User: How does this starting nanobody sit on FAD synthase from Actinomycetes?

Target: MGVFDGVHRGHARLIERAVSLGRQSGLPVVLTTFDPHPASVVGQRRDTSLLTTLERRAALATDLGCAAVLVLPFDQVMAQTSPEDFAAAVFDKALSARAVLVGARFRFGHRGAGDIARLKDLGACHGFAAHEVELRPGCSSTRVRELLGKGDVRGAARVLGRPHRASVCGKPECRCAPEKLPAPGTYVVDVNGVRRGTATIGKEGGISLDGRTAVAIPTTVDFISRADPGRDRAAVPDLSAIA

Starting nanobody: EVQLQASGGGLVQAGGSLRLSCAASGRTLWLYLMAWFRQAPGKEREFVTAIDWNLNILSYTDSVKGRFTISRDNAKNTVYLEMNSLKPEDTAVYYCATDWFYIVGRYSEPNGYSYWGQGTQVTVSS

The predicted pose of the binder on its target:
């Protein structure tokens, strides 16, 4: 259970522990997440820019061994739900969970009133074991957003365990990705996972690929490195010339 | 417990239009997906379209693209299906479905939904 935006190396550790436990117990693992980010609904003052779409989050979780990804809508009613009502509705009724794994310092329910101690008590009532997993140090979605905000796409990739991806819609009127873009500048990218190219991020959040501001079909862009003037490897204009 | 009431079906000539509605009542908070399925005589129930609580349309089945439009009114907990340029092949019982959570990638599967309406008959004559 968690937000899992980005599915960074800290999230991956939690998911791997859940999958290991599921294999030992003969049970499927369900990654449970929220849409939108809970902090954006409760009015917290922090950057909650999207790092992964739900579809990408599900694909990454499945590659790590999850059987399914369950998405809970997060609105004001969900934000005001007690820890008791949340556990009954989600862990018992919806999932029939036998184990619930959360990251260290996990909070749930109205105003974060539910902690790991409360979750263990609720597990005794609802028939599930609660496990707390220490997250990988230095891995957080906040850290990824900070690194992207500085244009440090290599640093972001180290925290994520893969290049940061943006999805560019193929509609002529759509000029932005739902995912957070790195700082304005020029980047070496992989296009659709196979073609190396160049992306330019404008000050207003627009993206252009190889000098073009829009594409006719849906396109994914993986940010590999920032183009650094005066460095030969940073000035590679075409991925096919490198392969 | 969520109850779904579908309406707006009827008899219409080919090329005509209908507007289906499906109102949710009971415990209607947290309804993530709302969807339309249909079942023609002698066929299995098939996916038509789905919309999420953010009003993103997830998909249309190919046979209705450009002719049908899904919409949703969250204040009324109601989903709509505007059906235009109707064909005899669109003749079916139309079912609405919903759930308070979403299993990613399963919006087109009947097993992805816990709550179902009773259906409304749409008949398109030649």
């Amino acid at each position: 259970m968690g937000v899992f935006d980005g599915v960074h190396r800290g999230h991956a550790r939690l998911i791997e522990r859940a999958v290991s436990l599921g294999r030992q117990s003969g049970l499927p693992v369900v990654l449970t997440t929220f849409d939108p980010h809970p902090a954006s609904v409760v009015g917290q003052r922090r950057d909650t820019s999207l790092l992964t779409t739900l579809e990408r989050r599900a694909a990454l979780a499945t590659d790590l061994g999850c059987a399914a990804v369950l998405v809970l809508p997060f609105d004001q009613v969900m934000a005001q739900t007690s820890p008791e009502d949340f556990a009954a509705a989600v862990f018992d009724k919806a999932l029939s969970a036998r184990a619930v794994l959360v990251g260290a310092r996990f909070r749930f329910g109205h105003r974060g009133a539910g902690d790991i101690a409360r979750l263990k008590d609720l597990g005794a009532c609802h028939g599930f074991a609660a496990h707390e997993v220490e997250l990988r140090p230095g891995c957080s979605s906040t850290r990824v957003r900070e690194l992207l905000g500085k244009g440090d796409v290599r640093g972001a990739a180290r925290v994520l365990g893969r290049p940061h991806r943006a999805s560019v819609c193929g509609k002529p009127e759509c000029r932005c990705a739902p995912e957070k873009l790195p700082a304005p500048g020029t980047y070496v990218v992989d296009v659709n996972g196979v073609r190396r190219g160049t992306a330019t991020i404008g000050k207003e959040g627009g993206i252009s690929l190889d000098g073009r501001t829009a594409v006719a079909i849906p396109t994914t862009v993986d940010f590999i490195s920032r183009a650094d003037p005066g460095r030969d490897r940073a000035a590679v204009p075409d991925l096919s010339a490198i392969a | 417990e969520v109850q779904l009431q579908a309406s707006g079906g009827g008899l219409v000539q080919a090329g005509g239009s209908l507007r289906l509605s499906c109102a949710a009542s009971g415990r209607t908070l947290w309804l993530y997906l709302m969807a339309w399925f249909r079942q023609a005589p002698g066929k299995e129930r098939e996916f038509v379209t789905a919309i999420d609580w953010n009003l993103n349309i997830l998909s249309y089945t190919d046979s209705v693209k450009g002719r049908f439009t899904i919409s949703r009114d969250n204040a009324k907990n109601t989903v709509y299906l505007e059906m235009n340029s109707l064909k005899p092949e669109d003749t079916a019982v139309y079912y609405c479905a919903t759930d308070w959570f979403y299993i990613v990638g399963r919006y087109s599967e009947p097993n992805g939904y816990s709550y179902w309406g009773q259906g409304t008959q749409v008949t398109v004559s030649s």

Advisor: All structures and binding changes here are computed, not measured. Numbering runs sequentially along each chain, with no antibody scheme.

In the binder's CDR3 loop, Tyr102 and Val104 form backbone hydrogen bonds with a target strand at Val71 and Val69, while Trp100 and Phe101 lean on a target helix at Ala94. In CDR1, Leu29 touches target Val77, and Trp30 lies against target Pro73, Met78, Thr81 and Ala89. Binder Tyr32 and Asn54 hydrogen-bond to target Asp35, and Trp53 of CDR2 rests on target Pro36 and Pro73.

User: What happens with Arg27Leu and Phe101Leu in the binder?

Advisor: Arg27 only grazes target Ala89, while Phe101 rests on target Leu70 and Ala94. The pair is expected to hurt, so the starting design stays. The variant has no reliable pose. Leucine may cover that nonpolar patch less well than a ring, but either swap could be responsible.

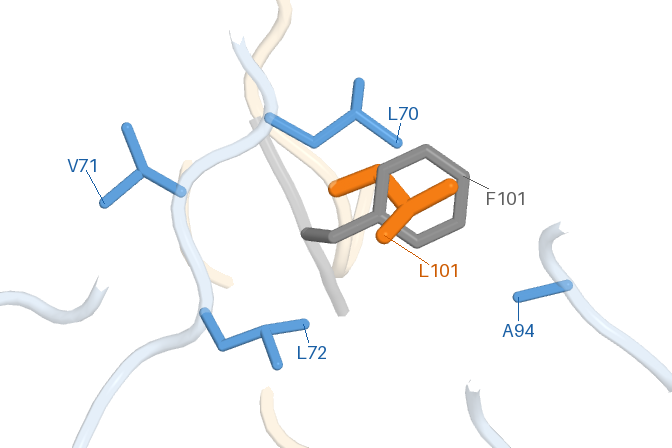
Phe101Leu, with the old side chain gray, the new one orange, and target Leu70, Val71, Leu72 and Ala94 blue. In every panel, a dashed line is a polar contact in that particular model; the text counts only contacts that most of the models share.

User: What about Ile103Phe and Val104Tyr?

Advisor: Ile103 brushes target Ala68 and Val69, and Val104 touches target Ala58 and Val69. This is a predicted gain, and both swaps are kept. Phe103 reaches target Leu70 and Leu95, while Tyr104 keeps valine's contacts and backbone bond and adds Leu54 and Glu55 on a target helix. The larger rings probably cover surface the smaller side chains leave open.

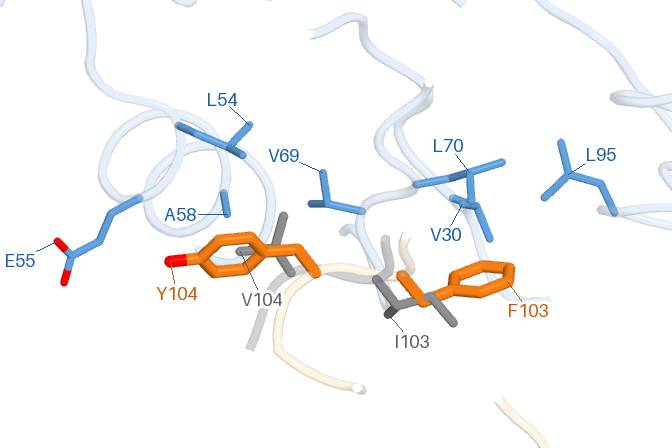
Ile103Phe and Val104Tyr among target Leu54, Glu55, Ala58, Val69, Leu70 and Leu95.

User: And Tyr32Asn with Tyr104Lys?

Advisor: Tyr32 bonds to target Asp35 and lies against target Val71 and Pro73; Tyr104 spans target Leu54, Glu55, Ala58 and Val69. The variant is far inferior by the score to the best design so far and is dropped. Its placement is uncertain, but losing both rings plausibly loosens two parts of the interface.

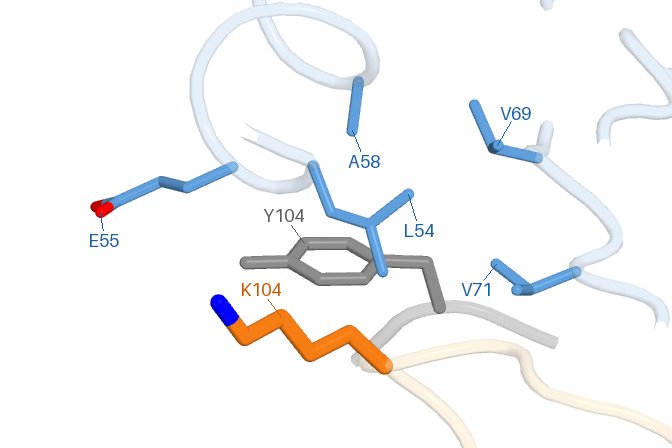
Tyr104Lys, overlaid on the earlier pose, near target Leu54, Glu55, Ala58 and Val69.

User: What does Leu29Phe do?

Advisor: Leu29 touches target Val77. Predicted binding is about unchanged, so leucine stays. Phenylalanine meets the same valine, with a few contacts shifting elsewhere, which suggests that extra bulk offers little here.

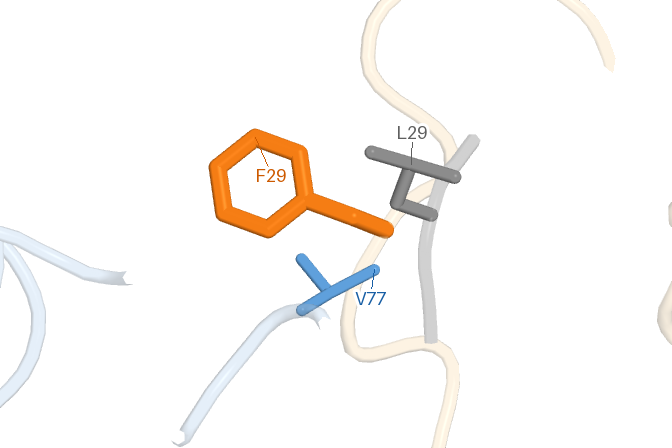
Leu29Phe beside target Val77, with the old binder overlaid on the new pose.

User: How about Tyr32Phe, Phe101Leu and Tyr102Leu?

Advisor: Tyr32 bonds to target Asp35, Phe101 touches target Leu70, Leu72 and Ala94, and Tyr102 pairs with target Val71. Together the swaps are predicted to impair binding severely, and none is kept. No dependable pose emerges. Possible causes are the missing hydroxyl at 32 and the loss of two CDR3 rings.

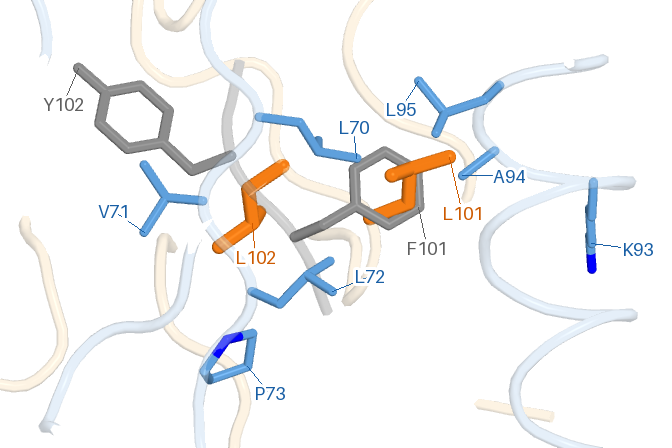
Phe101Leu and Tyr102Leu, overlaid on the earlier pose, near target Leu70, Val71, Leu72 and Ala94.

User: What about Trp30Ile?

Advisor: In the best design so far, Trp30 lies against target Pro36, Pro73, Phe74 and Asp75. The swap is expected to help greatly and is carried forward. Ile30 touches just Pro73 and Asp75 of those, so added contact does not explain the gain. A compact side chain may simply fit this spot more easily than a bulky indole.

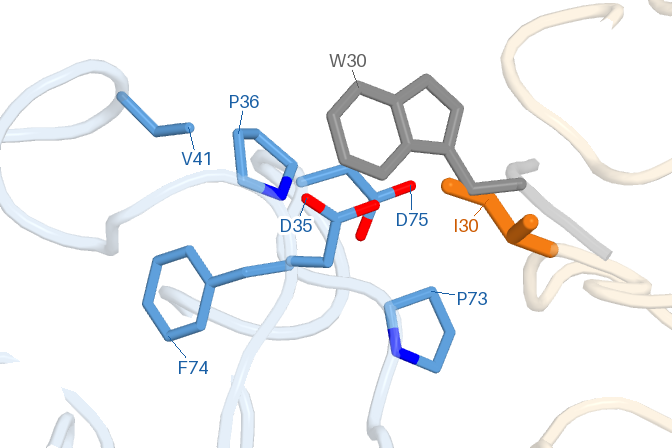
Trp30Ile with target Pro36, Pro73, Phe74 and Asp75.

User: And Ile30Tyr, Tyr32Lys and Trp100Tyr together?

Advisor: Ile30 touches target Pro73 and Asp75, Tyr32 bonds to target Asp35, and Trp100 rests on target Leu72 and Ala89. The result is a large predicted loss, and the variant is set aside. It cannot be placed reliably. Renewed bulk at 30, the lost ring at 32 and a smaller ring at 100 could each contribute.

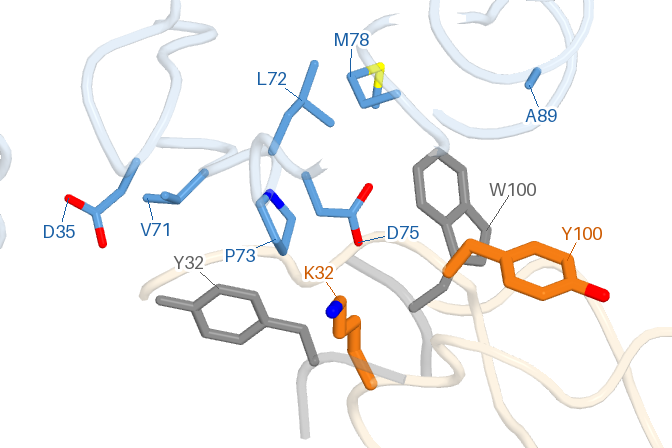
Tyr32Lys and Trp100Tyr near target Asp35, Leu72, Pro73 and Ala89.

User: What comes of Asn54Arg, Phe101Tyr and Glu109Arg?

Advisor: Asn54 hydrogen-bonds to target Asp35, Phe101 sits on target Leu70 and Ala94, and Glu109 has no lasting target contact. The trio is predicted to improve binding and becomes the best design so far. Arg54 forms a salt bridge with target Asp35, Tyr101 keeps the same partners, and Arg109 stays unengaged. Binder Tyr32 also reaches target Leu72. The new charge pair is a likely contributor, though no swap is isolated.

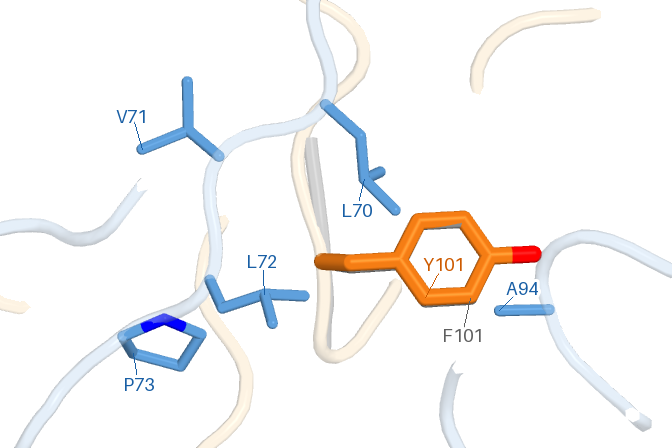
Phe101Tyr beside target Leu70, Leu72 and Ala94.

User: What about Leu29Ile with Arg54Ser?

Advisor: Leu29 touches target Val77 and Met78, and Arg54 pairs with target Asp35. These swaps are expected to hurt badly and are discarded. Neither new residue holds a steady contact, and binder Tyr32 loses packing against target Asp35 and Leu72. Serine is probably too short to reach the aspartate, while isoleucine's different branching may also cost something.

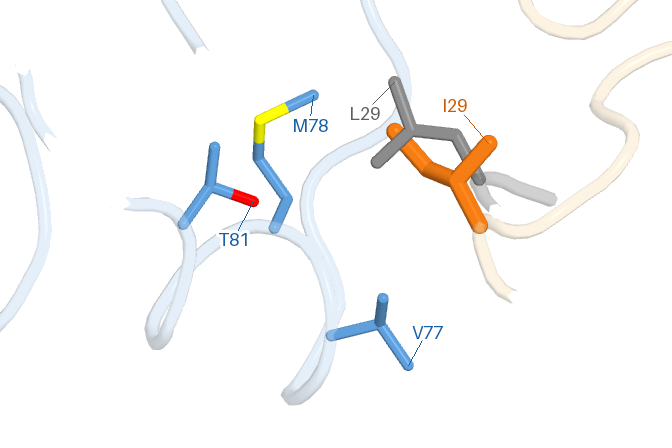
Leu29Ile with target Val77, Met78 and Thr81.

User: And Tyr32Glu with Tyr102Thr?

Advisor: Tyr32 bonds to target Asp35 and covers target Val71, Leu72 and Pro73; Tyr102 lies along target Val71. By the score this variant is far inferior, so both tyrosines stay. There is no trustworthy pose, but glutamate would bring a negative charge near the target aspartate, and threonine offers less packing surface.

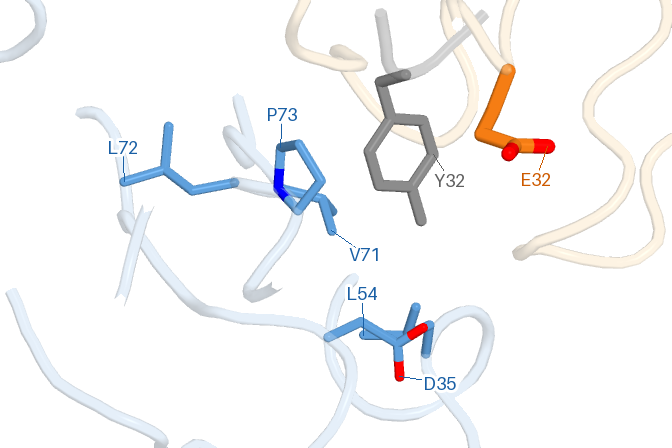
Tyr32Glu near target Asp35, Val71, Leu72 and Pro73.

User: How do Leu29Asn and Tyr102Phe fare?

Advisor: Leu29 rests on target Val77 and Met78, while Tyr102 has packing and a backbone bond with target Val71. The pair brings a predicted loss and is not kept. Phe102 preserves both interactions, whereas Asn29 keeps only target Val77. Binder Trp100 gains target Pro73 and Met78, and binder Tyr32 loses packing on target Asp35. These mixed shifts do not clearly explain the result.

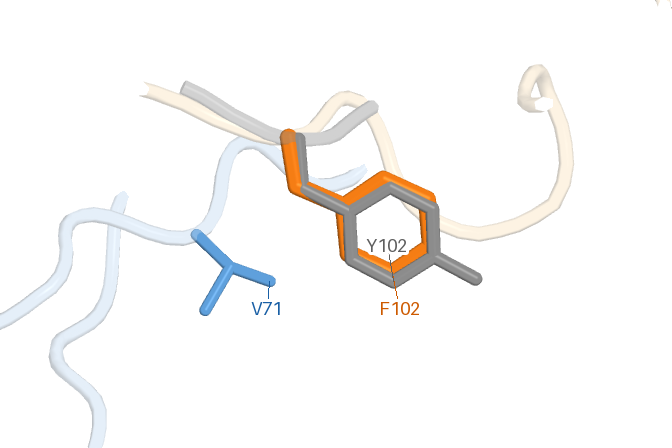
Tyr102Phe beside target Val71.

User: What about Tyr32Val, Trp53Arg and Tyr102Phe?

Advisor: Tyr32 bonds to target Asp35, Trp53 covers target Pro36 and Pro73, and Tyr102 pairs with target Val71. The combination is predicted to impair binding sharply and is dropped. Its pose is unresolved. Aromatic faces pack well against proline, so removing the rings at 32 and 53 may be the cause.

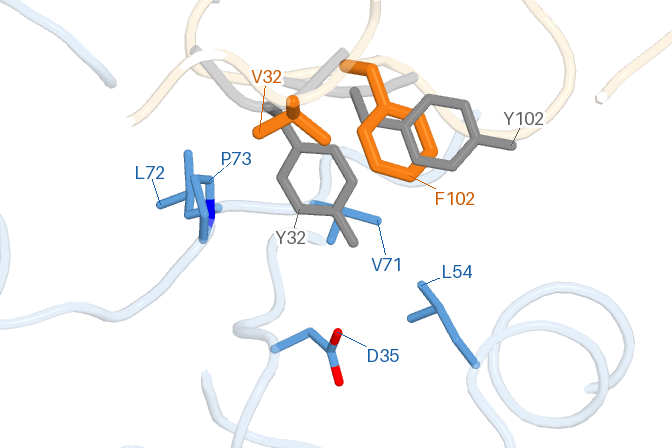
Tyr32Val and Tyr102Phe near target Asp35, Val71 and Pro73.

User: And Arg54Pro with Tyr104Phe?

Advisor: Arg54 makes the salt bridge to target Asp35, and Tyr104 lies across target Leu54, Glu55, Ala58 and Val69. A large predicted loss follows, leaving the best design so far unchanged. No pose is dependable. Proline removes the charge and may distort CDR2, and the effect of losing the hydroxyl at 104 cannot be separated from that.

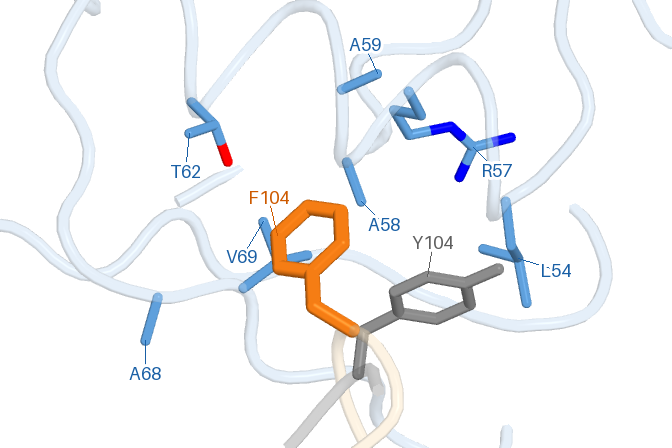
Tyr104Phe, overlaid on the earlier pose, near target Leu54, Ala58 and Val69.

User: What happens with Tyr32Met and Tyr102Gln?

Advisor: Both tyrosines touch target Val71, and Tyr32 also meets target Asp35, Leu72 and Pro73. This variant is expected to hurt greatly and goes no further. Its position on the target is unclear, but flexible chains probably substitute poorly for flat rings, and methionine cannot replace the hydrogen bond to the aspartate.

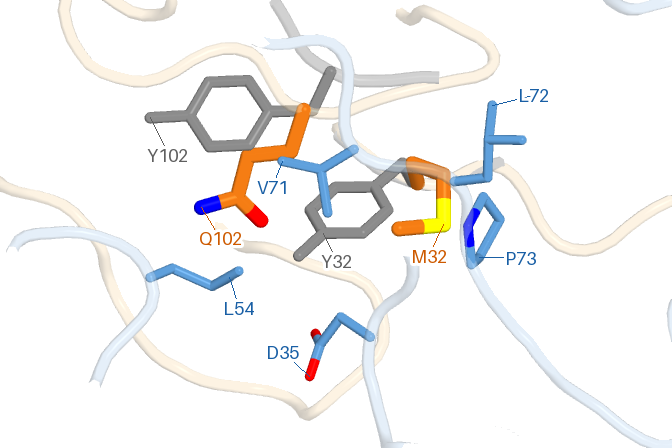
Tyr32Met and Tyr102Gln, overlaid on the earlier pose, near target Asp35, Val71 and Pro73.

User: How about Leu29Gln and Asp99Asn?

Advisor: Leu29 touches target Val77 and Met78, while Asp99 has no steady partner on the target. The variant is superior by the score, and both swaps are kept. Gln29 still touches target Val77, and Asn99 remains unengaged. Binder Ile30 gains a backbone hydrogen bond to target Asp75, and binder Trp100 trades target Ala89 for Pro73 and Met78, while binder Tyr32 and Trp53 shed some packing. The loops may settle more favorably, through either swap or both.

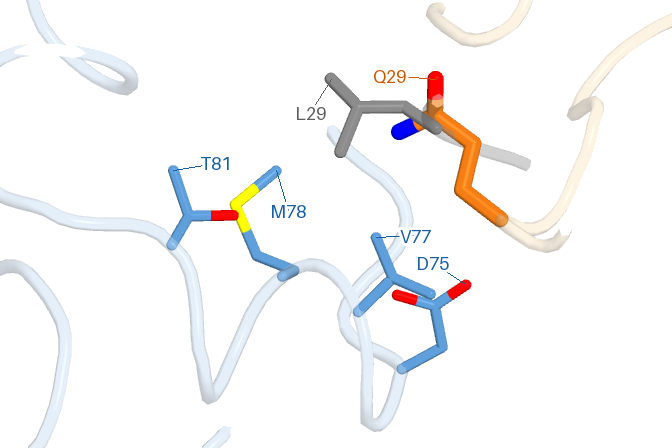
Leu29Gln with target Asp75, Val77, Met78 and Thr81.

User: And Tyr32Arg with Tyr115Gln?

Advisor: Tyr32 bonds to target Asp35 and rests on target Val71 and Pro73; Tyr115 only skims target Lys93. The predicted loss is large, so neither swap stays. Arg32 still touches target Pro73 but forms a salt bridge with target Asp75 instead of engaging Asp35. Binder Ile30 loses its hold on target Pro73 and its bond to Asp75, and binder Trp53 loses packing on target Asp35. The new charge pair seems to come at its neighbors' expense.

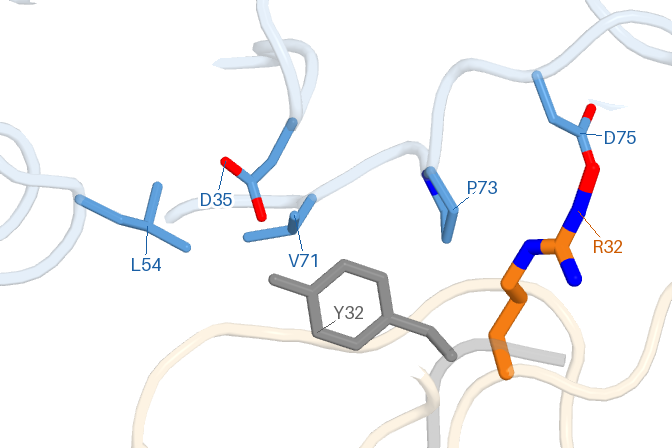
Tyr32Arg among target Asp35, Val71, Pro73 and Asp75.

User: What about Trp53Asp and Tyr102Ser?

Advisor: Trp53 hydrogen-bonds to target Asp35 and touches target Pro36, while Tyr102 shares a backbone bond with target Val71. The pair is predicted to impair binding heavily and is dropped. No reliable pose results. Aspartate may repel target Asp35, and serine may support the strand pairing less well.

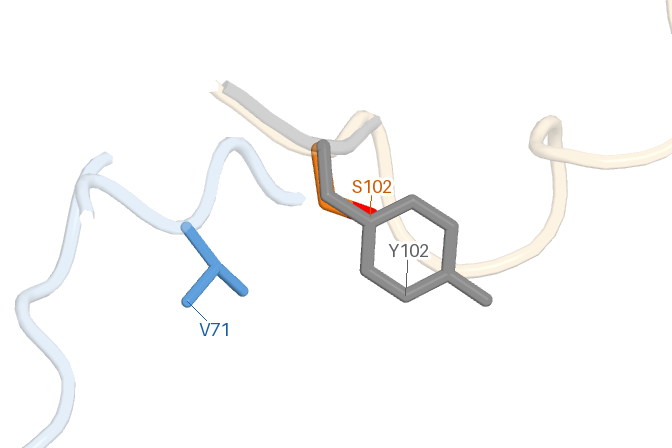
Tyr102Ser beside target Val71.

User: Which design is best overall?

Advisor: It carries Leu29Gln, Trp30Ile, Asn54Arg, Asp99Asn, Phe101Tyr, Ile103Phe, Val104Tyr and Glu109Arg. It is far superior to the start by the score, and its interface is modelled with confidence.

Best design: EVQLQASGGGLVQAGGSLRLSCAASGRTQILYLMAWFRQAPGKEREFVTAIDWRLNILSYTDSVKGRFTISRDNAKNTVYLEMNSLKPEDTAVYYCATNWYYFYGRYSRPNGYSYWGQGTQVTVSS

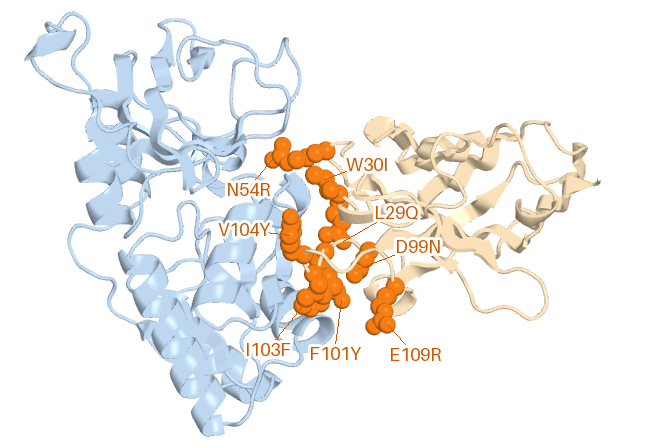
The whole final complex, with the target pale blue, the binder pale orange and side chains that differ from the start as orange spheres.

User: What does this target want from a binder?

Advisor: The predictions favor a CDR3 that pairs with the target strand through the backbone at 102 and 104 and surrounds it with aromatic rings. Binder Trp100 covers target Leu72, Pro73 and Met78, binder Tyr101 and Phe103 share target Leu70, and binder Tyr104 reaches the helix around target Ala58. Binder Arg106 adds a hydrogen bond to the backbone of target Ala67.

They also favor hydrogen-bond donors and a positive charge around target Asp35, supplied by binder Tyr32, Trp53 and Arg54. At binder position 30, compact isoleucine is preferred to tryptophan, the only gain traced to a single swap, while position 29 accepts leucine, phenylalanine or glutamine.

The predictions argue against replacing binder Tyr32, stripping the rings from 53, 101, 102 or 104, putting serine or proline at 54, and placing acids near target Asp35. Each of those changes comes alongside other swaps, so their individual costs remain inferences.